A binder for this site must cover exposed aromatic side chains while also satisfying the polar groups among and around them. The target is the variable region of the mouse T-cell receptor beta chain 3H.25. Its strands present phenylalanines and tyrosines, bordered by a polar loop. Burying such rings is generally favorable, whereas stripping water from a hydroxyl or a backbone amide is costly unless a new hydrogen bond takes its place.

Target sequence: SKVIQTPRYLVKGQGQKAKMRCIPEKGHPVVFWYQQNKNNEFKFLINFQNQEVLQQIDMTEKRFSAECPSNSPCSLEIQSSEAGDSALYLCASSLFGTSDYTFGSGTRLLVIGKA

Starting nanobody: QVQLVETGGGLVQPGGSLRLSCAASGFTLNNQPIGWARQVPGKGLEWVSRILSTGTTFYQDSVKGRFTISRDNAKSTVYLQMNSLKPEDTAVYYCAKEYRDGGSIYHLWGQGTQVTVSS

Modelled complex:
């Protein structure tokens, strides 16, 4: 088993919504989303325990929509894409209170100027 | 103030060795597991090795027998000894842990250290 992220690549114009999905590893109730910028810096965005948000940063709460439904993939959606959102978005999952966590391959988002 | 810092990367020939260090500040390692992950730029991450609070270690199959993870809790530092390096080990290496702050849980990452294995 492993974490599956789709799509691999996503290109959006400024102002467009950008939605990406994550299927956590089977049996992992905890899901994390990170943004990795062009300087390889990781920024935590949000995590879930089952269907409930445990923690998120202010930017995520204001600019993103995220969910982990019980019967469909977890999703992360940028409501209005900006150039600064261009990044690799990583999803990871884990068991409760353990170091057993697995990363997906990521969704590479490129935000380009207005079309 | 809570941070992880990786050092020890560099350029090495195939068959060579490097030791990476992951130093923590603002918290103590003895309560939390720490792992090493690696990433070829522009690609996804893969976990390489982990050490639990109990001292139990895990390794990805491709590095078993070549890499050794260890912890010095007095220095709040985790090490990755990498022997018999191969070109396919070339990557940015990050240390990371699951961090608890005020009851909230999230991953804490270092900034990464480049390892390049090339003739």
């Amino acid at each position: 088993s492993k974490v599956i992220q789709t799509p691999r690549y996503l290109v959006k114009g400024q102002g467009q919504k950008a939605k990406m999905r994550c299927i956590p590893e089977k049996g992992h109730p905890v899901v994390f989303w990170y943004q990795q910028n062009k300087n390889n810096e990781f920024k935590f965005l949000i995590n879930f325990q089952n269907q409930e948000v445990l923690q998120q940063i202010d930017m995520t709460e204001k600019r993103f929509s995220a969910e982990c439904p019980s019967n469909s993939p977890c999703s992360l959606e940028i409501q209005s894409s900006e150039a600064g959102d261009s990044a690799l978005y990583l999803c990871a999952s884990s068991l409760f209170g353990t170091s057993d966590y697995t990363f997906g391959s990521g969704t590479r988002l490129l935000v380009i100027g207005k079309a | 103030q809570v941070q992880l810092v990786e050092t020890g990367g560099g350029l090495v020939q195939p068959g060579g060795s490097l030791r990476l260090s992951c130093a923590a500040s603002g918290f103590t390692l003895n309560n939390q597991p720490i792992g090493w992950a690696r990433q070829v730029p522009g690609k996804g991450l893969e976990w390489v090795s982990r050490i639990l609070s109990t001292g139990t270690t895990f390794y990805q199959d491709s590095v078993k027998g070549r890499f050794t993870i260890s912890r010095d809790n007095a220095k709040s530092t985790v090490y990755l000894q990498m022997n018999s390096l191969k070109p396919e080990d070339t990557a940015v290496y990050y240390c990371a842990k699951e961090y608890r702050d005020g009851g909230s849980i999230y991953h804490l990452w270092g900034q990464g250290t480049q390892v390049t294995v090339s003739s």

All structures here are computed, and every verdict on binding comes from a predicted score for the interface, not a measurement. Residues are numbered sequentially along each chain, without an antibody numbering scheme.

In the starting model, binder framework residues L45, W47, Y94 and W109 together cover target F42, Y101 and F103, while binder Q39 and Y94 hydrogen-bond to target Q36. Binder R50, in CDR2, lies against target S99 and forms a salt bridge with target D100. CDR3 residues 104 to 107 spread over target F32, Y34, F44, N47, Q55 and Y101. Every mutation is in the binder, and each mutant is built on and compared with the best design so far, the incumbent.

H107D is far superior to the starting design by the score and becomes the incumbent. The histidine, in CDR3, lies among target F32, Y34 and Y101 and hydrogen-bonds to Y34, whereas the aspartate has no lasting contact. The binder shifts: its E98 gains a hydrogen bond to target S99, its S104 backbone bonds to target Y101, and its I105 replaces its Y106 against target F44. Binder W109 loses contact with target F103. The benefit plausibly comes from this rearrangement, so a residue with many contacts may still obstruct a better pose.

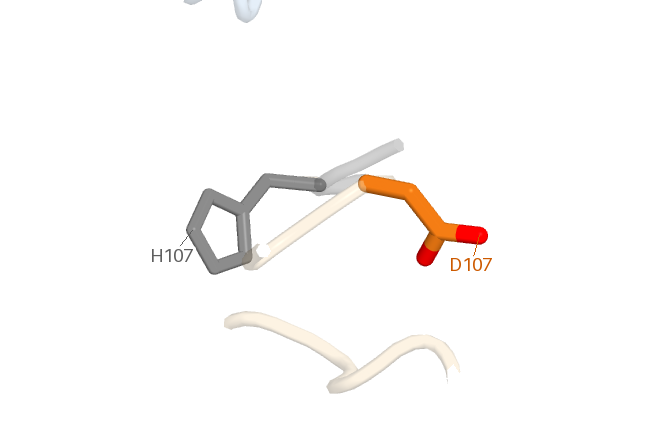
H107D with the old binder laid onto the new pose, the old side chain gray and the new one orange; target residues, blue in close-ups, are too distant to appear here. Dashes in these pictures mark polar contacts in a single prediction; the text follows the consensus of the predictions, so the two can differ.

I105L is predicted to bind more weakly and is dropped. Isoleucine at this CDR3 position meets target F44 and Q55; leucine keeps F44 but trades Q55 for F32. Since the two are isomers of similar hydrophobicity, the difference probably lies in shape, with isoleucine branching closer to the backbone.

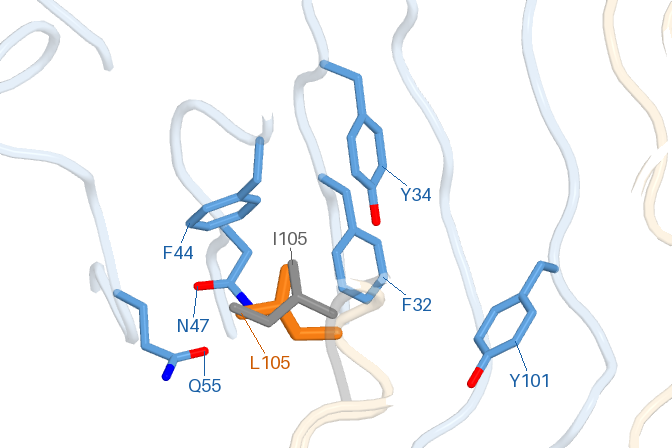
I105L beside target F32, Y34, F44, N47, Q55 and Y101.

E98Y, also in CDR3, is inferior by the score. The glutamate rests against target S99 and hydrogen-bonds to it, while the tyrosine only grazes target T98. Either the lost bond or the difficulty of fitting a large ring beside this loop could be responsible.

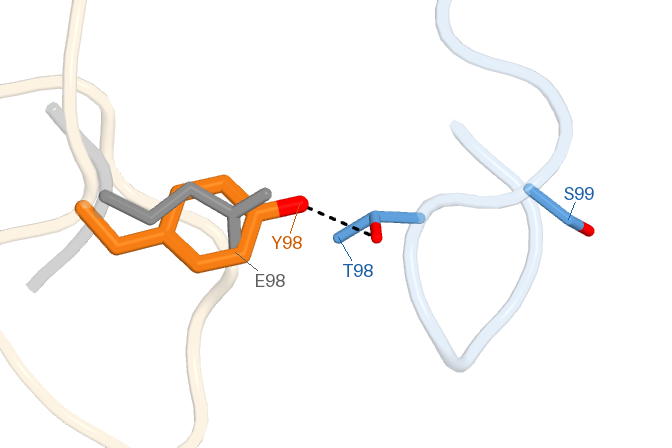
E98Y with target T98 and S99.

With R50S, predicted binding is far weaker. In the incumbent, this CDR2 arginine lies against target S99; with serine, the model cannot place the binder with confidence, so there are no new contacts to interpret. A long side chain may be needed to reach the target loop.

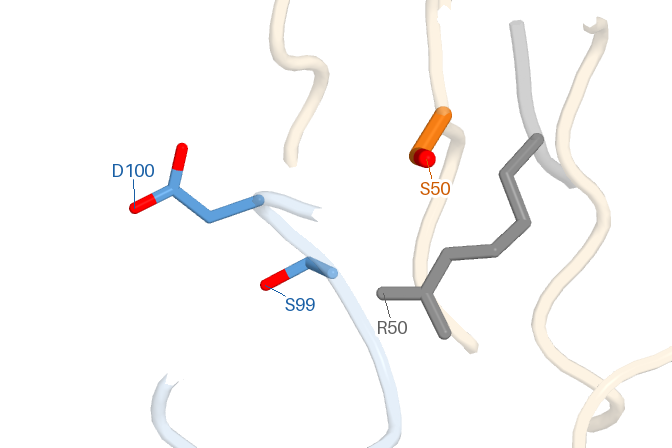
R50S near target S99 and D100.

G103Q scores about level with the incumbent, which stays. The CDR3 glycine brushes target S99, and the glutamine makes similarly faint contact with target F32 and Q55. Binder S104, I105 and W109 gain packing against target aromatics, but binder E98 and Y106 lose their hydrogen bonds to target S99. These changes appear to cancel.

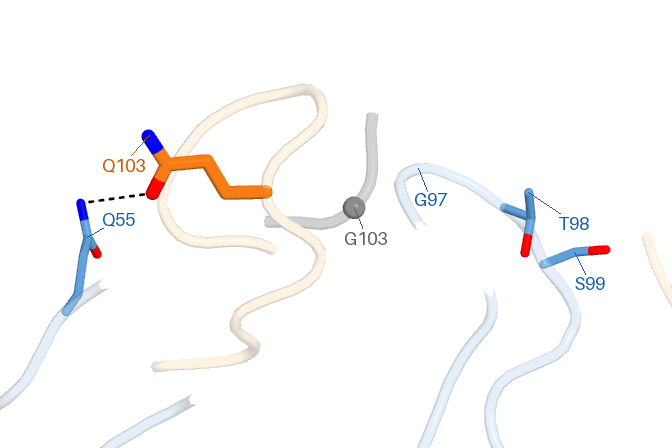
G103Q with target Q55, G97, T98 and S99.

E98K leaves predicted binding essentially unchanged and is not adopted. Lysine gives up the hydrogen bond to target S99 and finds no stable partner. Nearby, binder R50 gains contact with target D100, and binder Y106 loses its packing on target S99. This informs our reading of E98Y: if the bond can go and the charge can reverse without penalty, the tyrosine's bulk is the likelier problem.

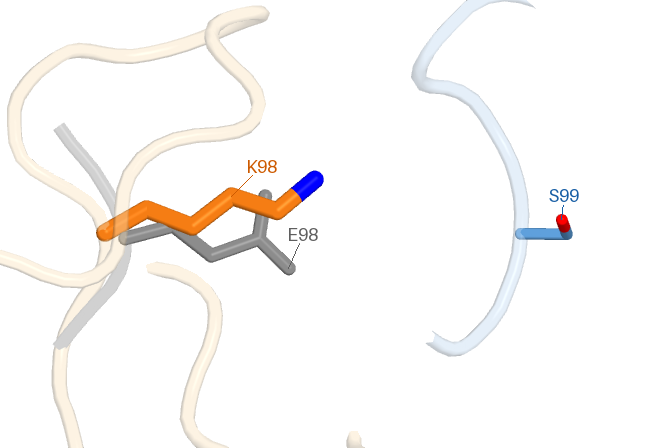
E98K next to target S99.

R50H+S104V is far inferior by the score. In the incumbent, binder R50 contacts target S99 and the backbone of binder S104 bonds to target Y101; the mutant yields no reliable pose. Losing the arginine could be enough, given R50S, but we cannot separate its effect from that of the valine.

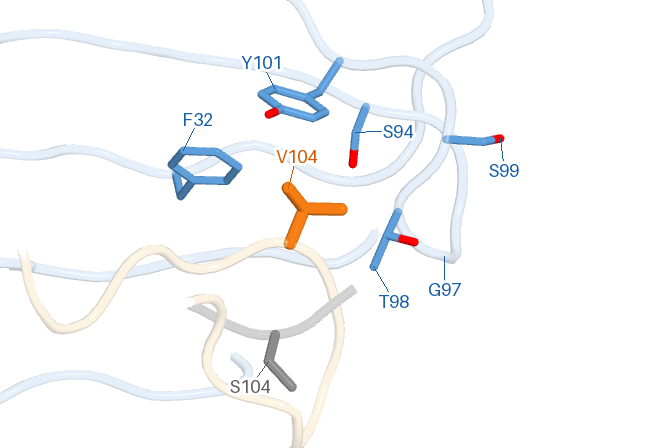
S104V among target F32, S94, G97, T98, S99 and Y101.

S104G+Y106H is predicted to bind about as tightly as the incumbent and is not carried forward. Both backbone hydrogen bonds survive, from binder position 104 to target Y101 and from binder position 106 to target Y34. Histidine loses the tyrosine's contacts with target S99 but adds a hydrogen bond to target Y101, and binder I105 gains target F32 and N47. Notice that main-chain bonds can persist through side-chain changes, which may explain the tolerance.

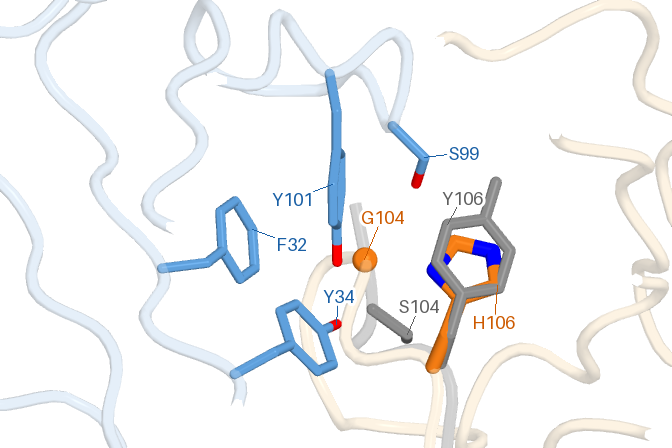
S104G+Y106H with target F32, Y34, S99 and Y101.

D101N+G103S is predicted to bind more tightly, and both CDR3 mutations join H107D in the incumbent. Binder residue 101 has no sustained contact before or after, and residue 103 merely exchanges a light touch on target S99 for light touches on F32 and N47. Elsewhere, binder R50 gains a hydrogen bond to the backbone of target S99, binder F58 settles against that serine, and binder S104 packs against target Y101. Binder E98 and Y106 lose their bonds to target S99. The effect looks indirect, perhaps through loop conformation or the removed charge, and neither mutation can be credited alone.

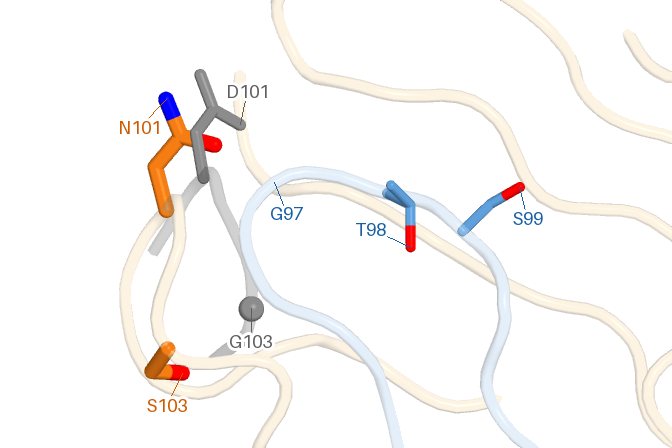
D101N+G103S near target G97, T98 and S99.

Y106L is inferior to this new incumbent by the score. Leucine retains the backbone bond to target Y34 and the packing against Y101, and even adds packing against Y34. Binder E98 gains a bond to target Y101, while binder W47 loses target F103. That framework loss may matter, or a flat ring may suit target Y101 better, but the contacts do not settle it.

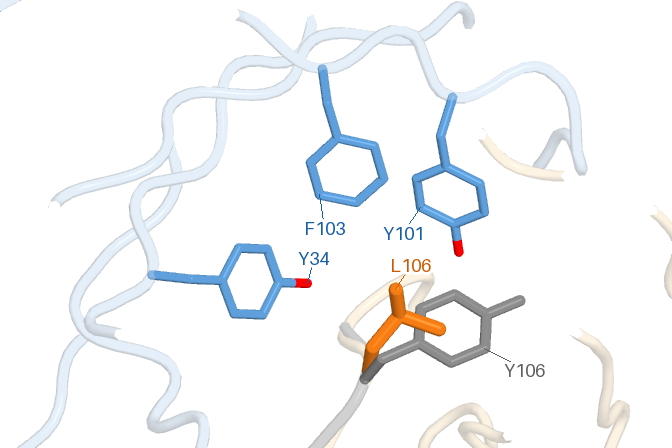
Y106L with target Y34, Y101 and F103.

For I105Q+Y106M, the prediction is much weaker binding. Binder I105 now spans target F32, F44, N47 and Q55, and glutamine keeps only the two phenylalanines. Methionine preserves the tyrosine's backbone bond to target Y34 and its contact with Y101. Placing a polar amide against nonpolar rings is a plausible cost, although removing the tyrosine may contribute too.

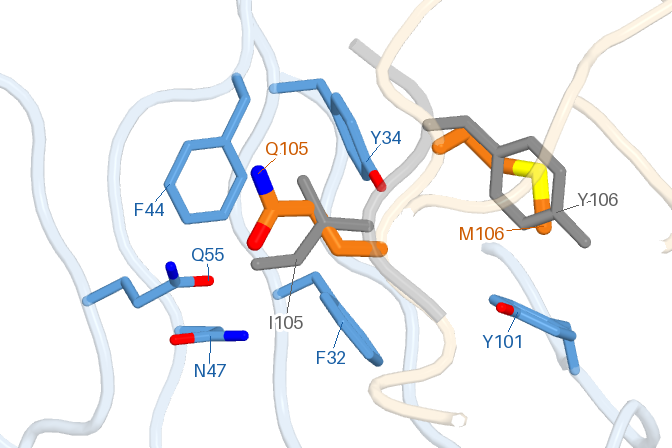
I105Q+Y106M among target F32, Y34, F44, N47, Q55 and Y101.

The score rates R50Y+S104V far inferior. Tyrosine lies against target S99 and D100, bonding to the backbone of D100 where arginine bonds to that of S99, and binder F58 loses target S99. Valine keeps the backbone bond to target Y101 and the contact with F32, but its other packing moves from Y101 to T98 and S99. Plentiful contacts evidently do not guarantee a good fit. The ring or the branched valine may crowd the polar loop.

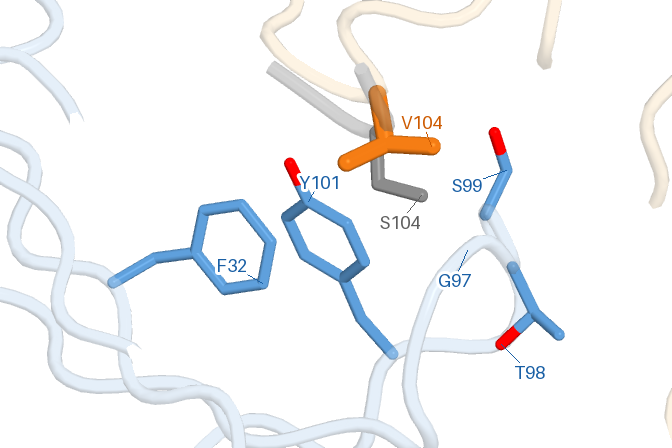
S104V beside target F32, G97, T98, S99 and Y101.

I105A is predicted to bind more weakly. Alanine still reaches target F44 but loses F32, N47 and Q55. Binder S104 also loses its packing against target Y101, while binder W109 gains target Y34. A methyl group is probably too small for the surface that isoleucine covers.

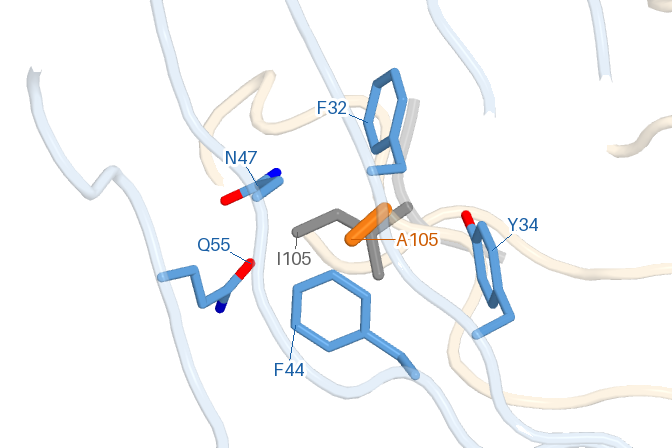
I105A with target F32, Y34, F44, N47 and Q55.

S104N makes little difference to the score, so serine stays. Asparagine reproduces the packing against target F32 and Y101 and the backbone bond to Y101. Its amide finds no additional partner, consistent with this position working largely through its main chain.

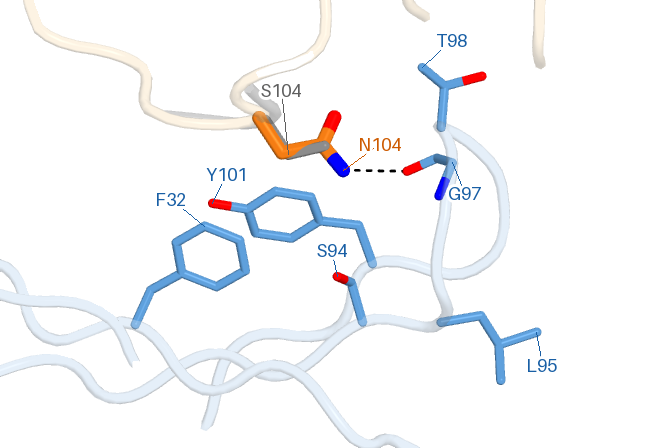
S104N among target F32, S94, L95, G97, T98 and Y101.

F58Y+I105A is inferior by the score. In CDR2, tyrosine rests on target S99 just as phenylalanine does. Alanine contacts target F32 and F44 but misses N47 and Q55. Since I105A alone also loses, the truncation is a sufficient explanation, and the added hydroxyl does not rescue it.

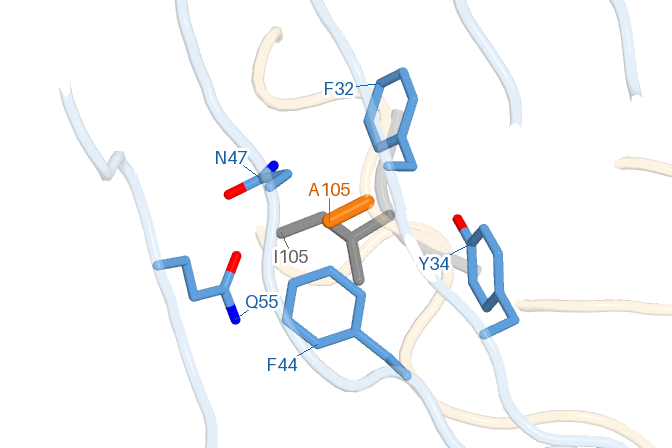
I105A alongside target F32, Y34, F44, N47 and Q55.

With Y99F, predicted binding is about the same, and the incumbent stands. Either ring at this CDR3 position only skims target Q55, so the tyrosine hydroxyl seems to contribute little.

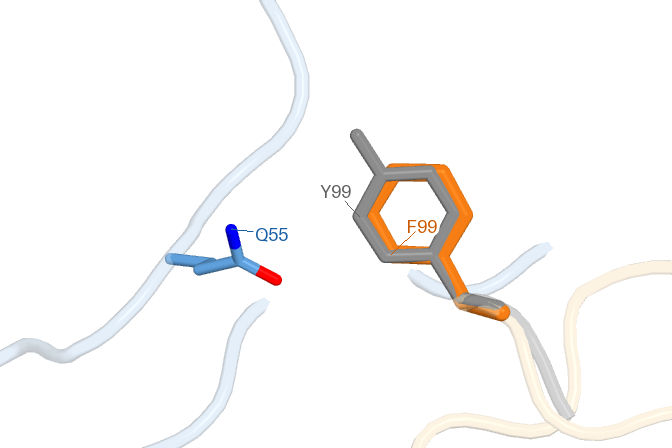
Y99F next to target Q55.

R50Q+I105V is predicted to bind more weakly. Glutamine still touches target S99 and hydrogen-bonds to it, though the arginine's bond to the backbone is gone. Valine retains only target F44, despite sharing isoleucine's branching. The reduced coverage recalls I105A, but either mutation could carry the penalty.

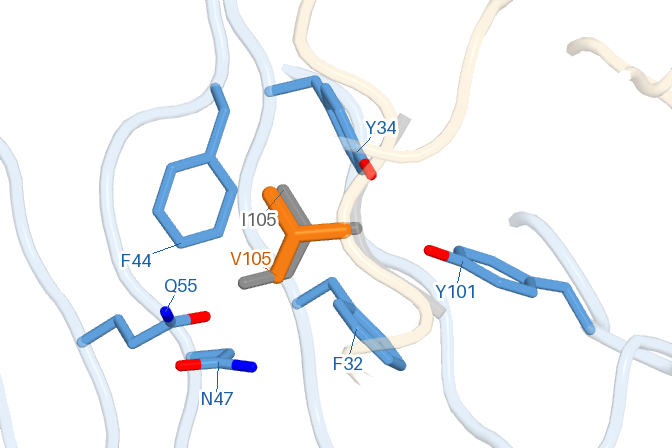
I105V with target F32, Y34, F44, N47, Q55 and Y101.

Y99N+S104G is superior by the score and becomes the incumbent. Asparagine, like the tyrosine before it, hardly engages target Q55. Glycine gives up the serine's packing against target F32 and Y101, but its backbone now bonds to target Y34 as well as Y101. Its flexibility may let the main chain approach both tyrosines. However, S104G brings no gain in the earlier pairing with Y106H and is never tested alone, so the credit belongs to the pair.

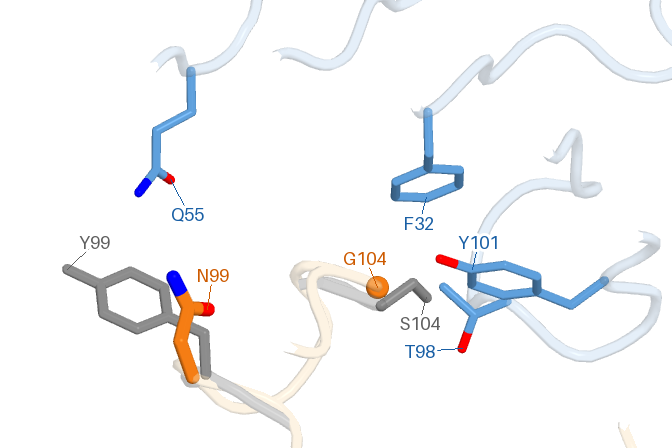
Y99N+S104G with target F32, Q55, T98 and Y101.

The best design overall is therefore Y99N+D101N+G103S+S104G+H107D. It is predicted to bind far more tightly than the starting nanobody, and its interface is modelled with confidence.

Final sequence: QVQLVETGGGLVQPGGSLRLSCAASGFTLNNQPIGWARQVPGKGLEWVSRILSTGTTFYQDSVKGRFTISRDNAKSTVYLQMNSLKPEDTAVYYCAKENRNGSGIYDLWGQGTQVTVSS

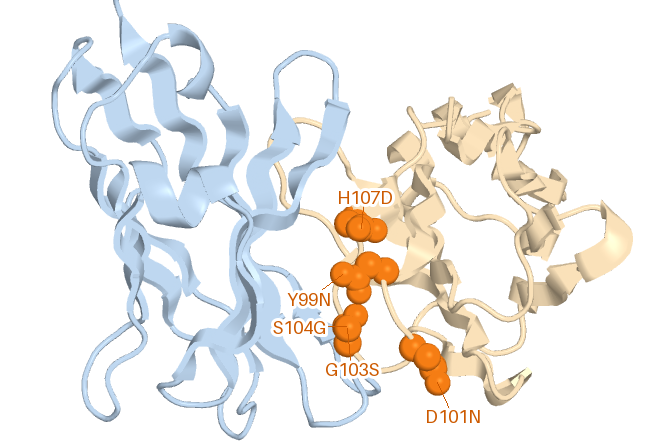
The whole final complex, with the target pale blue, the binder pale orange and the side chains that differ from the start shown as orange spheres.

The predictions favor a binder that covers the target's aromatic strands with nonpolar side chains and offers backbone hydrogen bonds to its tyrosines. Binder framework residues L45, W47, Y94 and W109 cover the patch around target F42, L90, Y101 and F103, and binder Q39 bonds to target Q36, although no mutant tests these positions. In CDR3, the favored arrangement is isoleucine at 105, spanning target F32, F44, N47 and Q55, flanked by glycine at 104 and tyrosine at 106, whose backbones together engage target Y34 and Y101. In CDR2, arginine at 50 bonds to the backbone of target T98 and S99, with binder F58 resting on S99.

Around this core, the predictions favor aspartate over histidine at binder position 107 and, as parts of paired changes, small neutral polar residues at 99, 101 and 103, all with little or no direct contact. They argue against shortening or reshaping binder I105, placing leucine at 106 or tyrosine at 98, and replacing R50. Valine at 104 and glutamine at 105 with methionine at 106 are also best avoided, with the caution that they appear only in double mutants.